Mutating a nanobody against a Thermopetrobacter sulfite reductase

The target was sulfite reductase from an unclassified Thermopetrobacter: MPTTIQHIIHPGATSDTPEFPDAPPEWSPAMAVERAKELGIEMTDEIREVIRVLQGAYRDEPEPPLRRLHDALEGRFAKQGGVKHLYAVFGRGPITAGCYLAGLQPPAGAVDQGFGSVA

The starting binder was this nanobody, numbered sequentially rather than by an antibody scheme: QVQLQESGGGLVQAGGSLRLSCAASGRTSRIHYIGWFRQAPGKEREFVAAIIWIVDLTKYVDSVKGRFTISRDNSKNTVYLEMNSLKPEDTAVYYCGAITNVFALHDWLAAVDYWGQGTQVTVSS

This is the structural model for those sequences.
């Protein structure tokens, strides 16, 4: 994880008990819960951690490349099996689904990673 | 900016089928939602169906569920509305609309940033 000024600016987020210190201004945890329900994903602590990792990456770089998001998730979840594990947890591409839950626009090329449309 | 162009409307008898197309061009990488809406004469425009671009999730108004199917073809930046078992009450001008706000969750009509020109669908009995 990069030690950026944004990451340092939000270290006190846990002391003020905000669960999502890098959340975009209009995002809320309730939005994420509703979106998870839409996708058939259970909102677990692990899914919440995926959201935090993605929001952190966007706080550090507003338009992060797909590789940056992949590497952030791979590193954070390495012990669980990395991004491959997250594919199983989400039941679809974790970067596009994670960005949807996190209120983030996914990077160019990300839409080619996910499972096909239900329709 | 984003440009949207509808096609595929026409006259069809009740029980028939039509396939509408919405071709998107311009800065389409910023689109979060693409939806179909319709407006009958003297009525307000109403939501019909939407596809959430980044997760390919579809949504429908109850009156069209089971009859209409929204889908997309990313290689052509095109969204389709396949309309089956058409009824006279489906008669309207059909518009596609694009939403770029990733926070839009409700009130789809109010959230549309870009509209197409519309295509007429007329269902005769």
């Amino acid at each position: 994880m990069p030690t950026t000024i944004q990451h340092i600016i939000h270290p006190g987020a846990t002391s003020d008990t905000p669960e999502f210190p890098d959340a975009p201004p209009e995002w809320s945890p309730a939005m994420a819960v509703e979106r998870a329900k839409e996708l058939g994903i259970e909102m677990t602590d692990e899914i919440r951690e995926v959201i935090r990792v993605l929001q952190g990456a966007y706080r550090d770089e507003p338009e992060p490349p797909l590789r940056r998001l992949h590497d952030a998730l791979e590193g954070r979840f390495a012990k669980q099996g990395g991004v491959k594990h997250l594919y199983a947890v989400f039941g679809r591409g974790p970067i596009t689904a994670g960005c949807y839950l996190a209120g983030l626009q996914p990077p160019a090329g990300a839409v080619d990673q996910g499972f096909g449309s239900v329709a | 900016q984003v440009q949207l162009q509808e096609s595929g409307g026409g006259l069809v008898q009740a029980g028939g089928s039509l396939r509408l197309s919405c071709a998107a061009s311009g800065r389409t990488s910023r689109i979060h939602y693409i939806g179909w809406f319709r407006q009958a004469p003297g009525k307000e425009r109403e939501f019909v169906a939407a596809i959430i671009w980044i997760v390919d999730l579809t949504k429908y108004v109850d009156s069209v569920k089971g009859r209409f199917t929204i889908s997309r073809d990313n290689s052509k930046n095109t969204v389709y509305l396949e309309m089956n078992s058409l009824k006279p009450e489906d008669t309207a001008v059909y518009y596609c609309g694009a939403i770029t706000n990733v926070f839009a969750l409700h009130d789809w009509l109010a959230a549309v940033d870009y509209w197409g020109q519309g295509t007429q669908v007329t269902v005769s009995s």

All structures and changes in binding described here were computed, and none was measured.

Trial 1 made the mutation V102I in CDR3, and it scored level with the starting design. V102 had formed a backbone hydrogen bond to target R35 and rested against target G103 and Q105. Isoleucine kept the bond and the G103 contact, and traded Q105 for target L104. The site apparently had room for a slightly longer branched hydrocarbon but gained nothing from it. The starting design remained the incumbent, the best design so far.

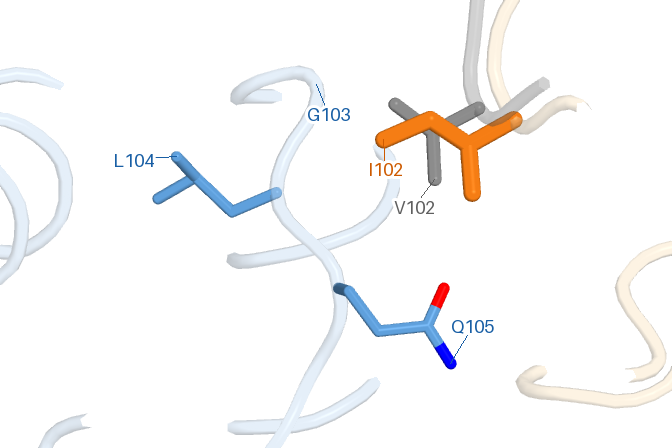
V102I beside target G103, L104 and Q105, with the old side chain in gray, the new one in orange and target residues in blue. Throughout, dashed lines are the polar contacts of just the one model drawn; the discussion ignores those that don't recur across predictions.

Trial 2 combined S29T/I51L/L57P/F103L, and predicted affinity was far lower. In the incumbent, the backbone of CDR1 residue S29 bonded to target Q105, while in CDR2 I51 had no stable contact and L57 lay against target E38. F103 in CDR3 sat among target P24, E26, W27, M31 and G103. The variant could not be placed reliably on the target. Proline may have distorted CDR2, or leucine may have filled the phenylalanine's site poorly, but the effects could not be separated. None of the mutations was kept.

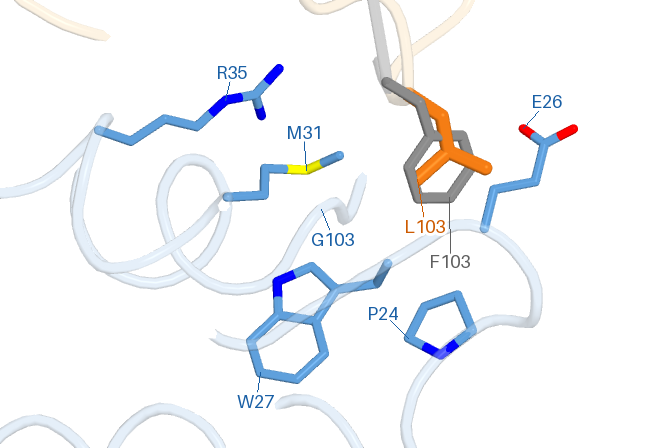
F103L with target P24, E26, W27, M31, R35 and G103, the variant overlaid on the earlier design's pose.

Trial 3, G26I/H32F/I52V/I54S, scored above the incumbent. In CDR1, position 26 had no lasting contact before or after, while F32 kept the histidine's contact with target Y100 and also reached target R35. In CDR2, V52 stayed on Y100, and the smaller S54 left that ring but still met target P106. The backbones of binder R30 and I31 gained hydrogen bonds to target Q105, and R30 also bonded to the P106 backbone, while binder Y33 lost its bond to R35. A phenyl ring suits a place beside a tyrosine and an arginine, and the new bonds plausibly steadied CDR1, though no one mutation could be credited. All four were carried forward.

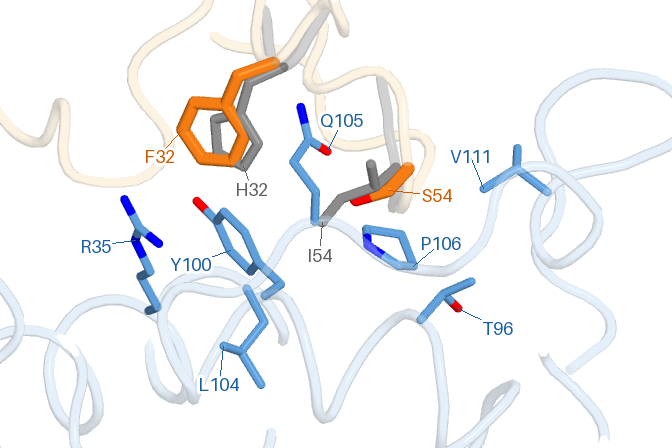
I54S and H32F among target residues including R35, Y100, Q105 and P106.

Trial 4 introduced V52Y in CDR2, and computed binding went up. Like the valine, the tyrosine lay against target Y100. Nearby, binder V55 lost its backbone bond to target R92 and its contact with target T96, and binder L57 came away from target L39. A broad aromatic ring may have matched Y100 well enough to outweigh those losses. Y52 became part of the incumbent.

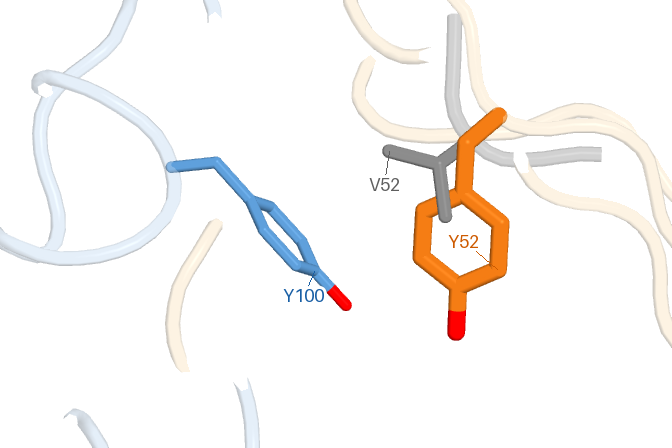
V52Y next to target Y100.

Trial 5 was A111S in CDR3, which left predicted affinity about where it had been. Neither alanine nor serine made steady contact with the target, so the added hydroxyl presumably had no partner there. The incumbent kept A111.

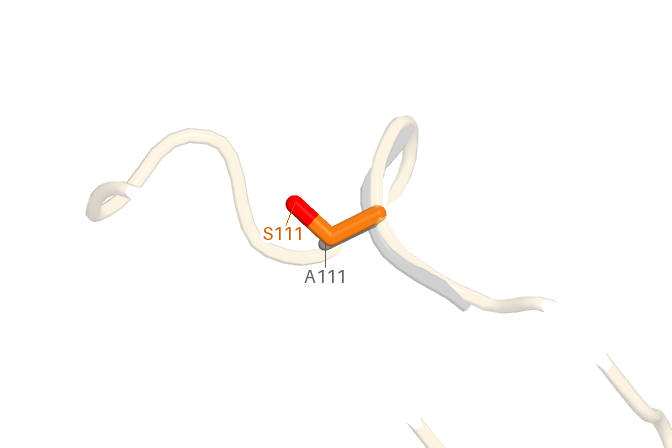
A111S, with no target residue near enough to be drawn.

Trial 6 tested Y33A in CDR1, and computed binding was essentially unchanged. Y33 had lost its bond to target R35 in trial 3, and the alanine was likewise out of contact. Binder L57 regained its contact with target L39, to no evident benefit. The ring at 33 seemed dispensable by this stage, but the mutation was not adopted.

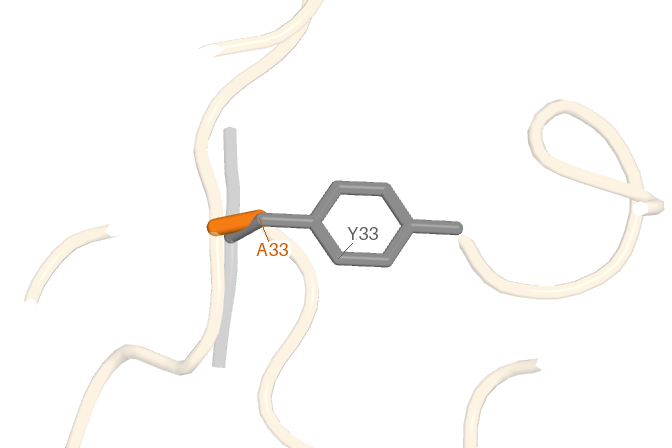
Y33A, with no target residue within drawing distance.

Trial 7 made L105G in CDR3, and predicted affinity was higher. Neither leucine nor glycine held a stable contact with the target, so the contacts did not explain the gain. Glycine allows backbone angles that other residues disfavor, and it may have eased the loop carrying binder V102 and F103, but that was conjecture. This variant became the incumbent.

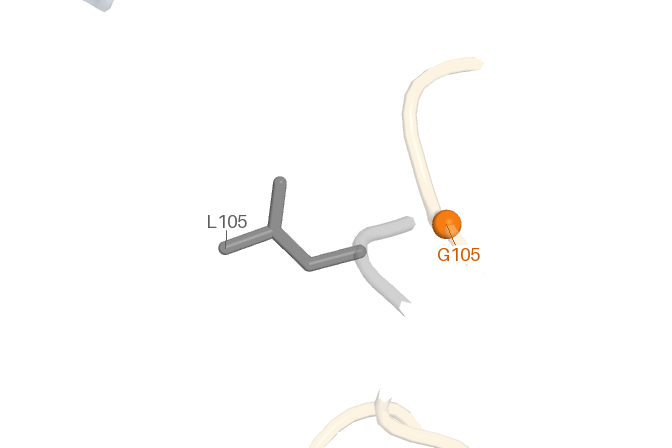
L105G, with no target residue close enough to appear.

Trial 8 brought together R30I/Y52M/N101R/F103K and scored far below the incumbent. Binder R30 had bonded to target Q105 and P106 and leaned on Q105 and A108. Y52 had met target Y100, N101 had only grazed target E26, and F103 had occupied the patch around target W27 and M31. No dependable binding arrangement emerged for the variant. Putting a charged lysine on that largely nonpolar patch was one likely cost, confounded with the loss of the R30 and Y52 side chains. The set was discarded.

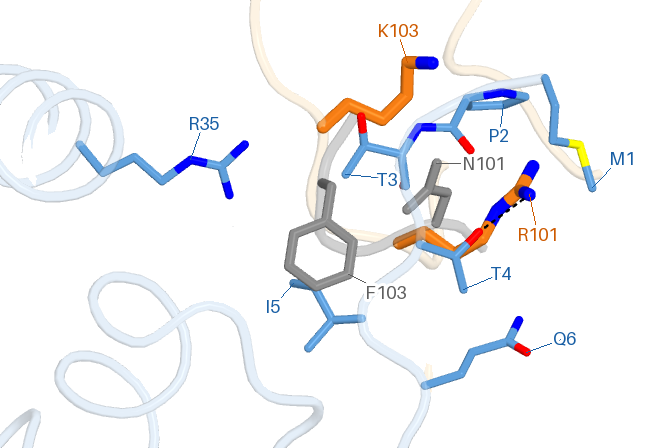
F103K and N101R with target residues M1 to Q6 and R35.

With Y52L/S54L/D56Q/A104D in trial 9, computed binding dropped sharply. In the incumbent, Y52 lay on target Y100, and S54 on target P106 and V111. Binder D56 just brushed target R92 and F115, as A104 did target R35. The variant's position on the target was too uncertain to read new contacts. Losing the ring at 52 or crowding the site at 54 could have contributed, as could either change of charge. The incumbent stood.

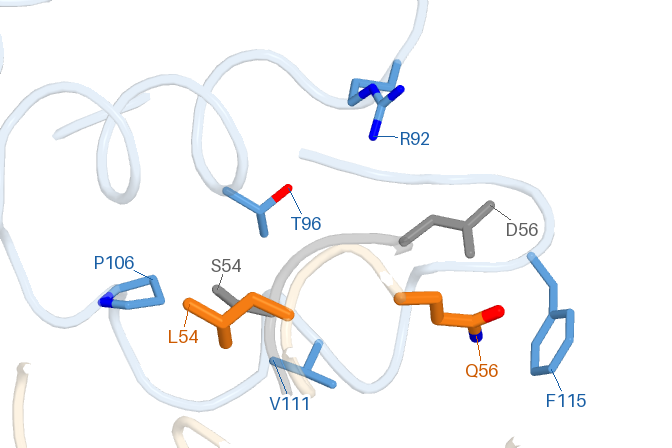
S54L and D56Q with target R92, T96, P106, V111 and F115.

Trial 10, V102Y in CDR3, gave a much lower predicted affinity. Valine had fitted against target G103 and Q105 while its backbone bonded to target R35, whereas the tyrosine variant found no well-defined placement. Since isoleucine had been tolerated here, the likeliest reading was that the site could take an extra carbon but not a large ring with a polar tip. V102 stayed.

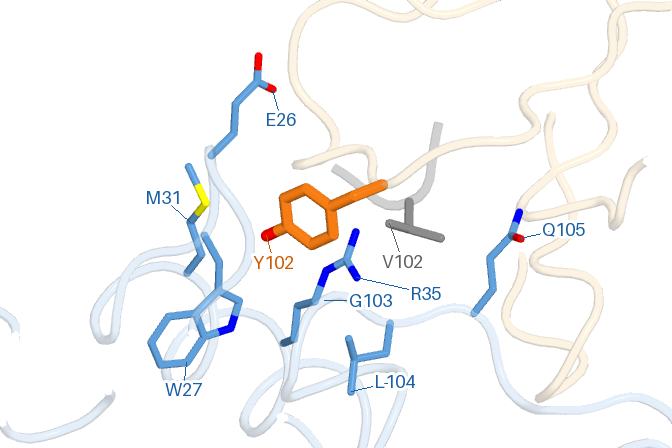
V102Y among target residues including W27, M31, R35, G103 and Q105.

Trial 11 put L57E into CDR2, and the variant scored far below the incumbent. L57 had been nestled against target E38, L39 and Y100; with glutamate, the complex could not be modelled with confidence. The mutation replaced a hydrophobic side chain with a negative charge next to E38, the salt-bridge partner of binder K59. Repulsion and lost nonpolar contact were both plausible causes, and leucine was retained.

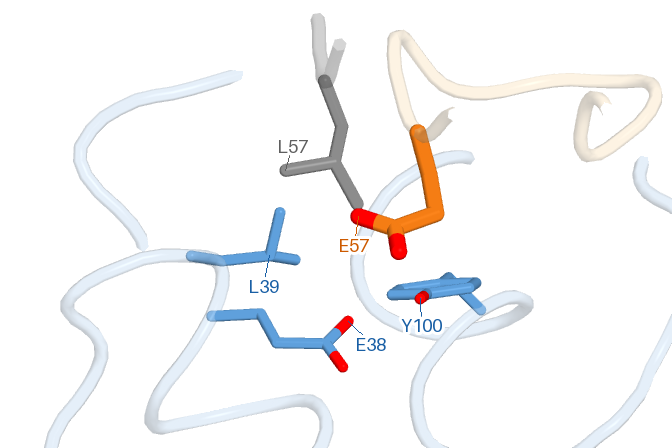
L57E beside target E38, L39 and Y100.

In trial 12, F32A in CDR1 sent computed binding down. The phenylalanine had touched both target R35 and Y100, but alanine reached neither and only skimmed target Q105. Binder H106 also lost a hydrogen bond to target E38. This single mutation suggested that the ring at 32 supplied useful packing that a methyl group could not, although it did not establish how much H32F had contributed in trial 3. F32 was kept.

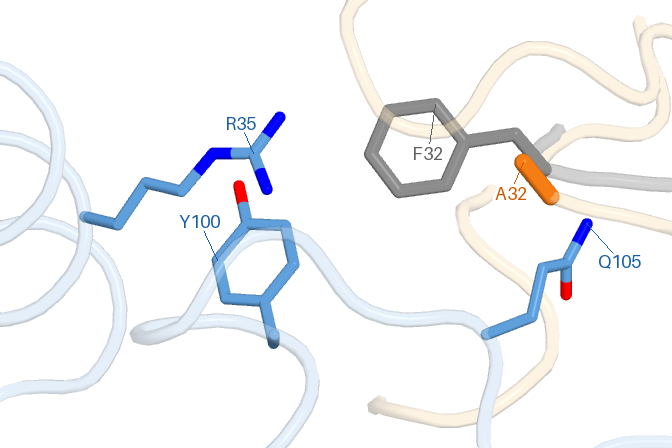
F32A with target R35, Y100 and Q105.

Trial 13 was T100D in CDR3, and predicted affinity was lower. Both threonine and aspartate made only marginal contact with target Q105, but the backbone hydrogen bond from binder I31 to Q105 disappeared. A carboxylate at this edge of the interface may have disturbed the neighboring CDR1 contact, which would explain a cost at a position that did little directly. The mutation was dropped.

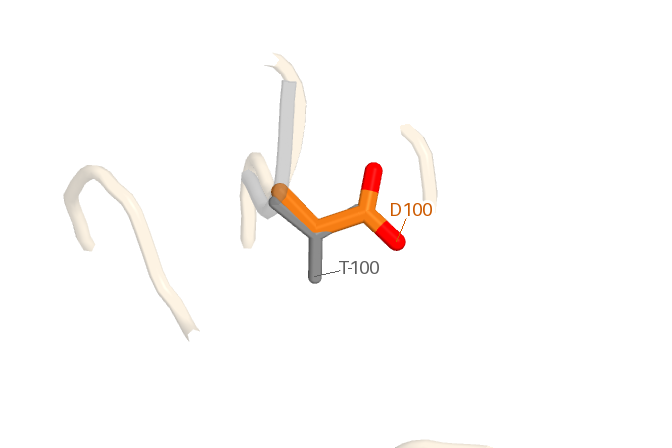
T100D, with no target residue lying close enough to be shown.

Trial 14 applied F32L/V55W/N101K/F103N, and computed binding fell steeply. The nanobody shifted on the target. L32 lay against target Q105 and P106 instead of R35 and Y100, and W55 added target R92, T96 and A97 to the valine's contacts with L39 and Y100. Position 101 exchanged a faint contact with target E26 for one with Q105. N103 hydrogen-bonded to target R35 but left the patch around W27 and M31.

Binder T100 gained a backbone bond to target Q105 and V102 reached target L104, while binder R30 and I31 lost their hold on Q105. The tryptophan's wider footprint and the new bonds evidently did not make up for what was lost, perhaps chiefly the aromatic contacts at 32 and 103 and the CDR1 backbone bonds. The incumbent was unchanged.

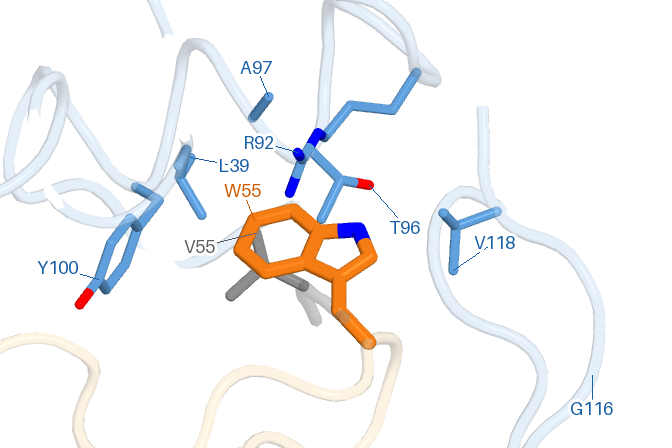
V55W among target residues including L39, R92, T96, A97 and Y100.

Trial 15 tried L57F in CDR2, and predicted affinity was far lower. Where leucine had fitted against target E38, L39 and Y100, phenylalanine yielded no trustworthy arrangement of the complex. Hydrophobicity alone was therefore not enough. Taken with L57E, the result suggested a site that needed leucine's size and shape as well as its nonpolar character. L57 remained.

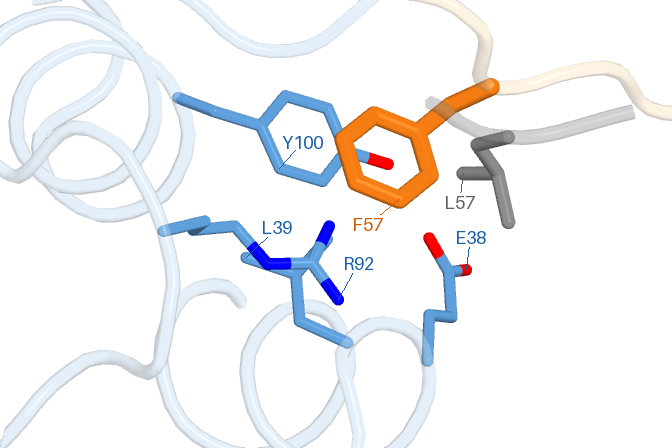
L57F with target E38, L39, R92 and Y100.

Trial 16, F103D in CDR3, scored far below the incumbent. The phenyl ring had lain among target P24, E26, W27, M31 and G103, and the aspartate variant had no reliable placement. A short, charged side chain would cover little of the proline, tryptophan and methionine surfaces, and it might be repelled by E26. Here position 103 was changed alone, which supported its importance without proving that it caused the losses in trials 2, 8 and 14. The phenylalanine was kept.

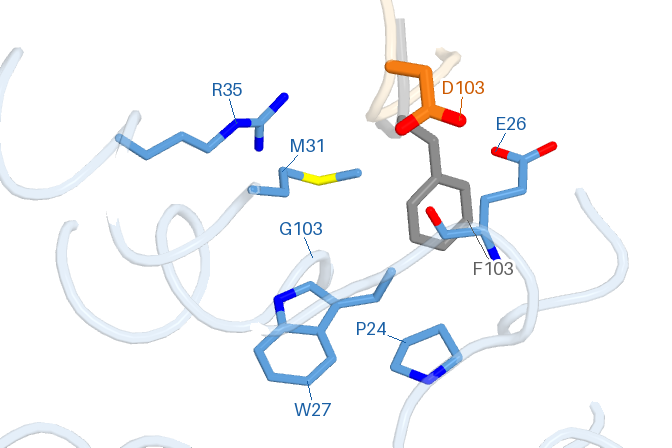
F103D with target P24, E26, W27, M31, R35 and G103.

Trial 17 made V102T in CDR3, and computed binding went down by a wide margin. Threonine preserved the backbone bond to target R35 and the contacts with target G103 and Q105, and it added a hydrogen bond to the G103 backbone. Binder T100 gained a backbone bond to Q105, while binder H106 lost its bond to target E38. These contacts did not readily explain so large a loss. Threonine has nearly the shape of valine, so the cost may have come from taking a hydroxyl out of water into a site better suited to hydrocarbon. The incumbent retained V102.

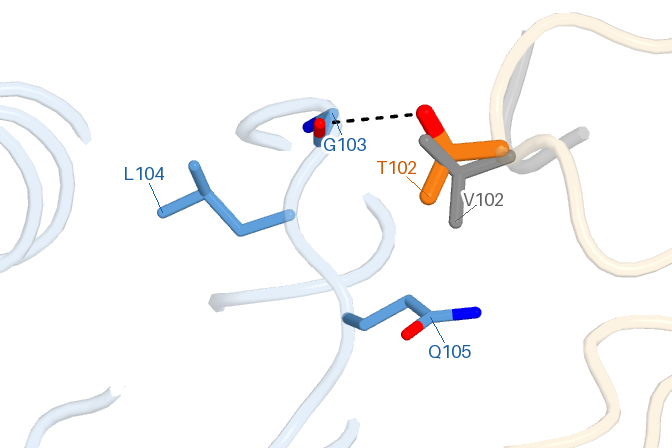
V102T beside target G103, L104 and Q105.

Trial 18 combined I31H/Y52M/D56W/L57M, and predicted affinity was much lower. In the incumbent, the I31 backbone bonded to target Q105, Y52 met target Y100, D56 lay at the fringe of target R92 and F115, and L57 touched target E38, L39 and Y100. The variant could not be positioned with any certainty. The methionines replaced residues that single mutations had shown to matter, making them reasonable suspects, but the histidine and the bulky tryptophan could not be excluded. None was carried forward.

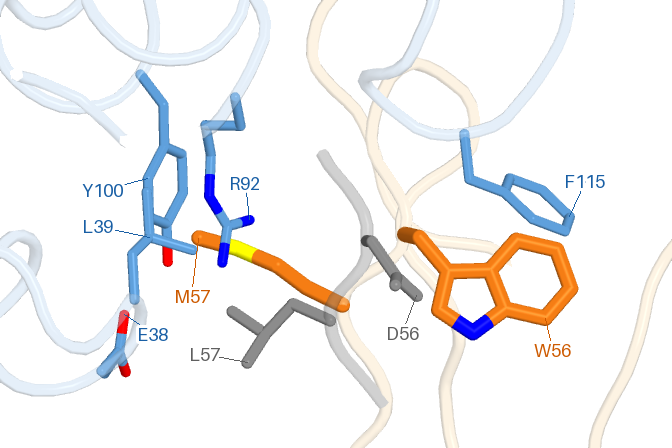
L57M and D56W with target E38, L39, R92, Y100 and F115, the variant superimposed on the earlier design's pose.

The best design overall was the incumbent from trial 7, which carried G26I/H32F/I52Y/I54S/L105G relative to the start. Its predicted affinity was far higher than that of the starting design, and its interface was modelled with confidence.

Its sequence was: QVQLQESGGGLVQAGGSLRLSCAASIRTSRIFYIGWFRQAPGKEREFVAAIYWSVDLTKYVDSVKGRFTISRDNSKNTVYLEMNSLKPEDTAVYYCGAITNVFAGHDWLAAVDYWGQGTQVTVSS

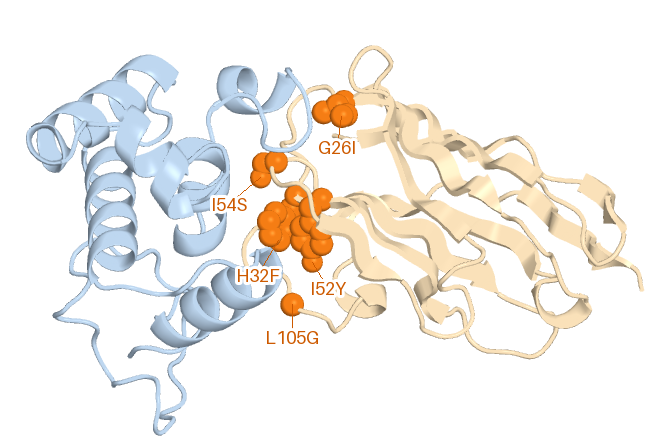
The whole final complex, with the target in pale blue, the binder in pale orange and the side chains that differ from the start as orange spheres.

Against this target, the predictions favored aromatic side chains at binder positions 32, 52 and 103. F32 and Y52 both met target Y100, with F32 also reaching R35, and F103 covered the patch formed by target P24, E26, W27, M31 and G103. They also favored aliphatic residues of the appropriate size: leucine at 57 against target E38, L39 and Y100, and valine or isoleucine at 102 against target G103. Glycine was preferred to leucine at binder position 105, for reasons the contacts did not reveal.

The favored design supported this packing with backbone hydrogen bonds from binder R30 and I31 to target Q105 and from V102 to target R35. Target E38 took a salt bridge from binder K59 and a hydrogen bond from H106. Binder S54 lay on target P106 and V111, V55 on target L39 and Y100, and I51 and framework R72 on target F115, although none of these supporting contacts was tested in isolation.

The predictions argued against acidic residues at binder positions 57, 100 and 103, against phenylalanine at 57, against tyrosine or threonine at 102, and against trimming 32 to alanine. Added contacts or hydrogen bonds did not by themselves raise computed binding, which tended to reward side chains that matched their sites in both shape and polarity.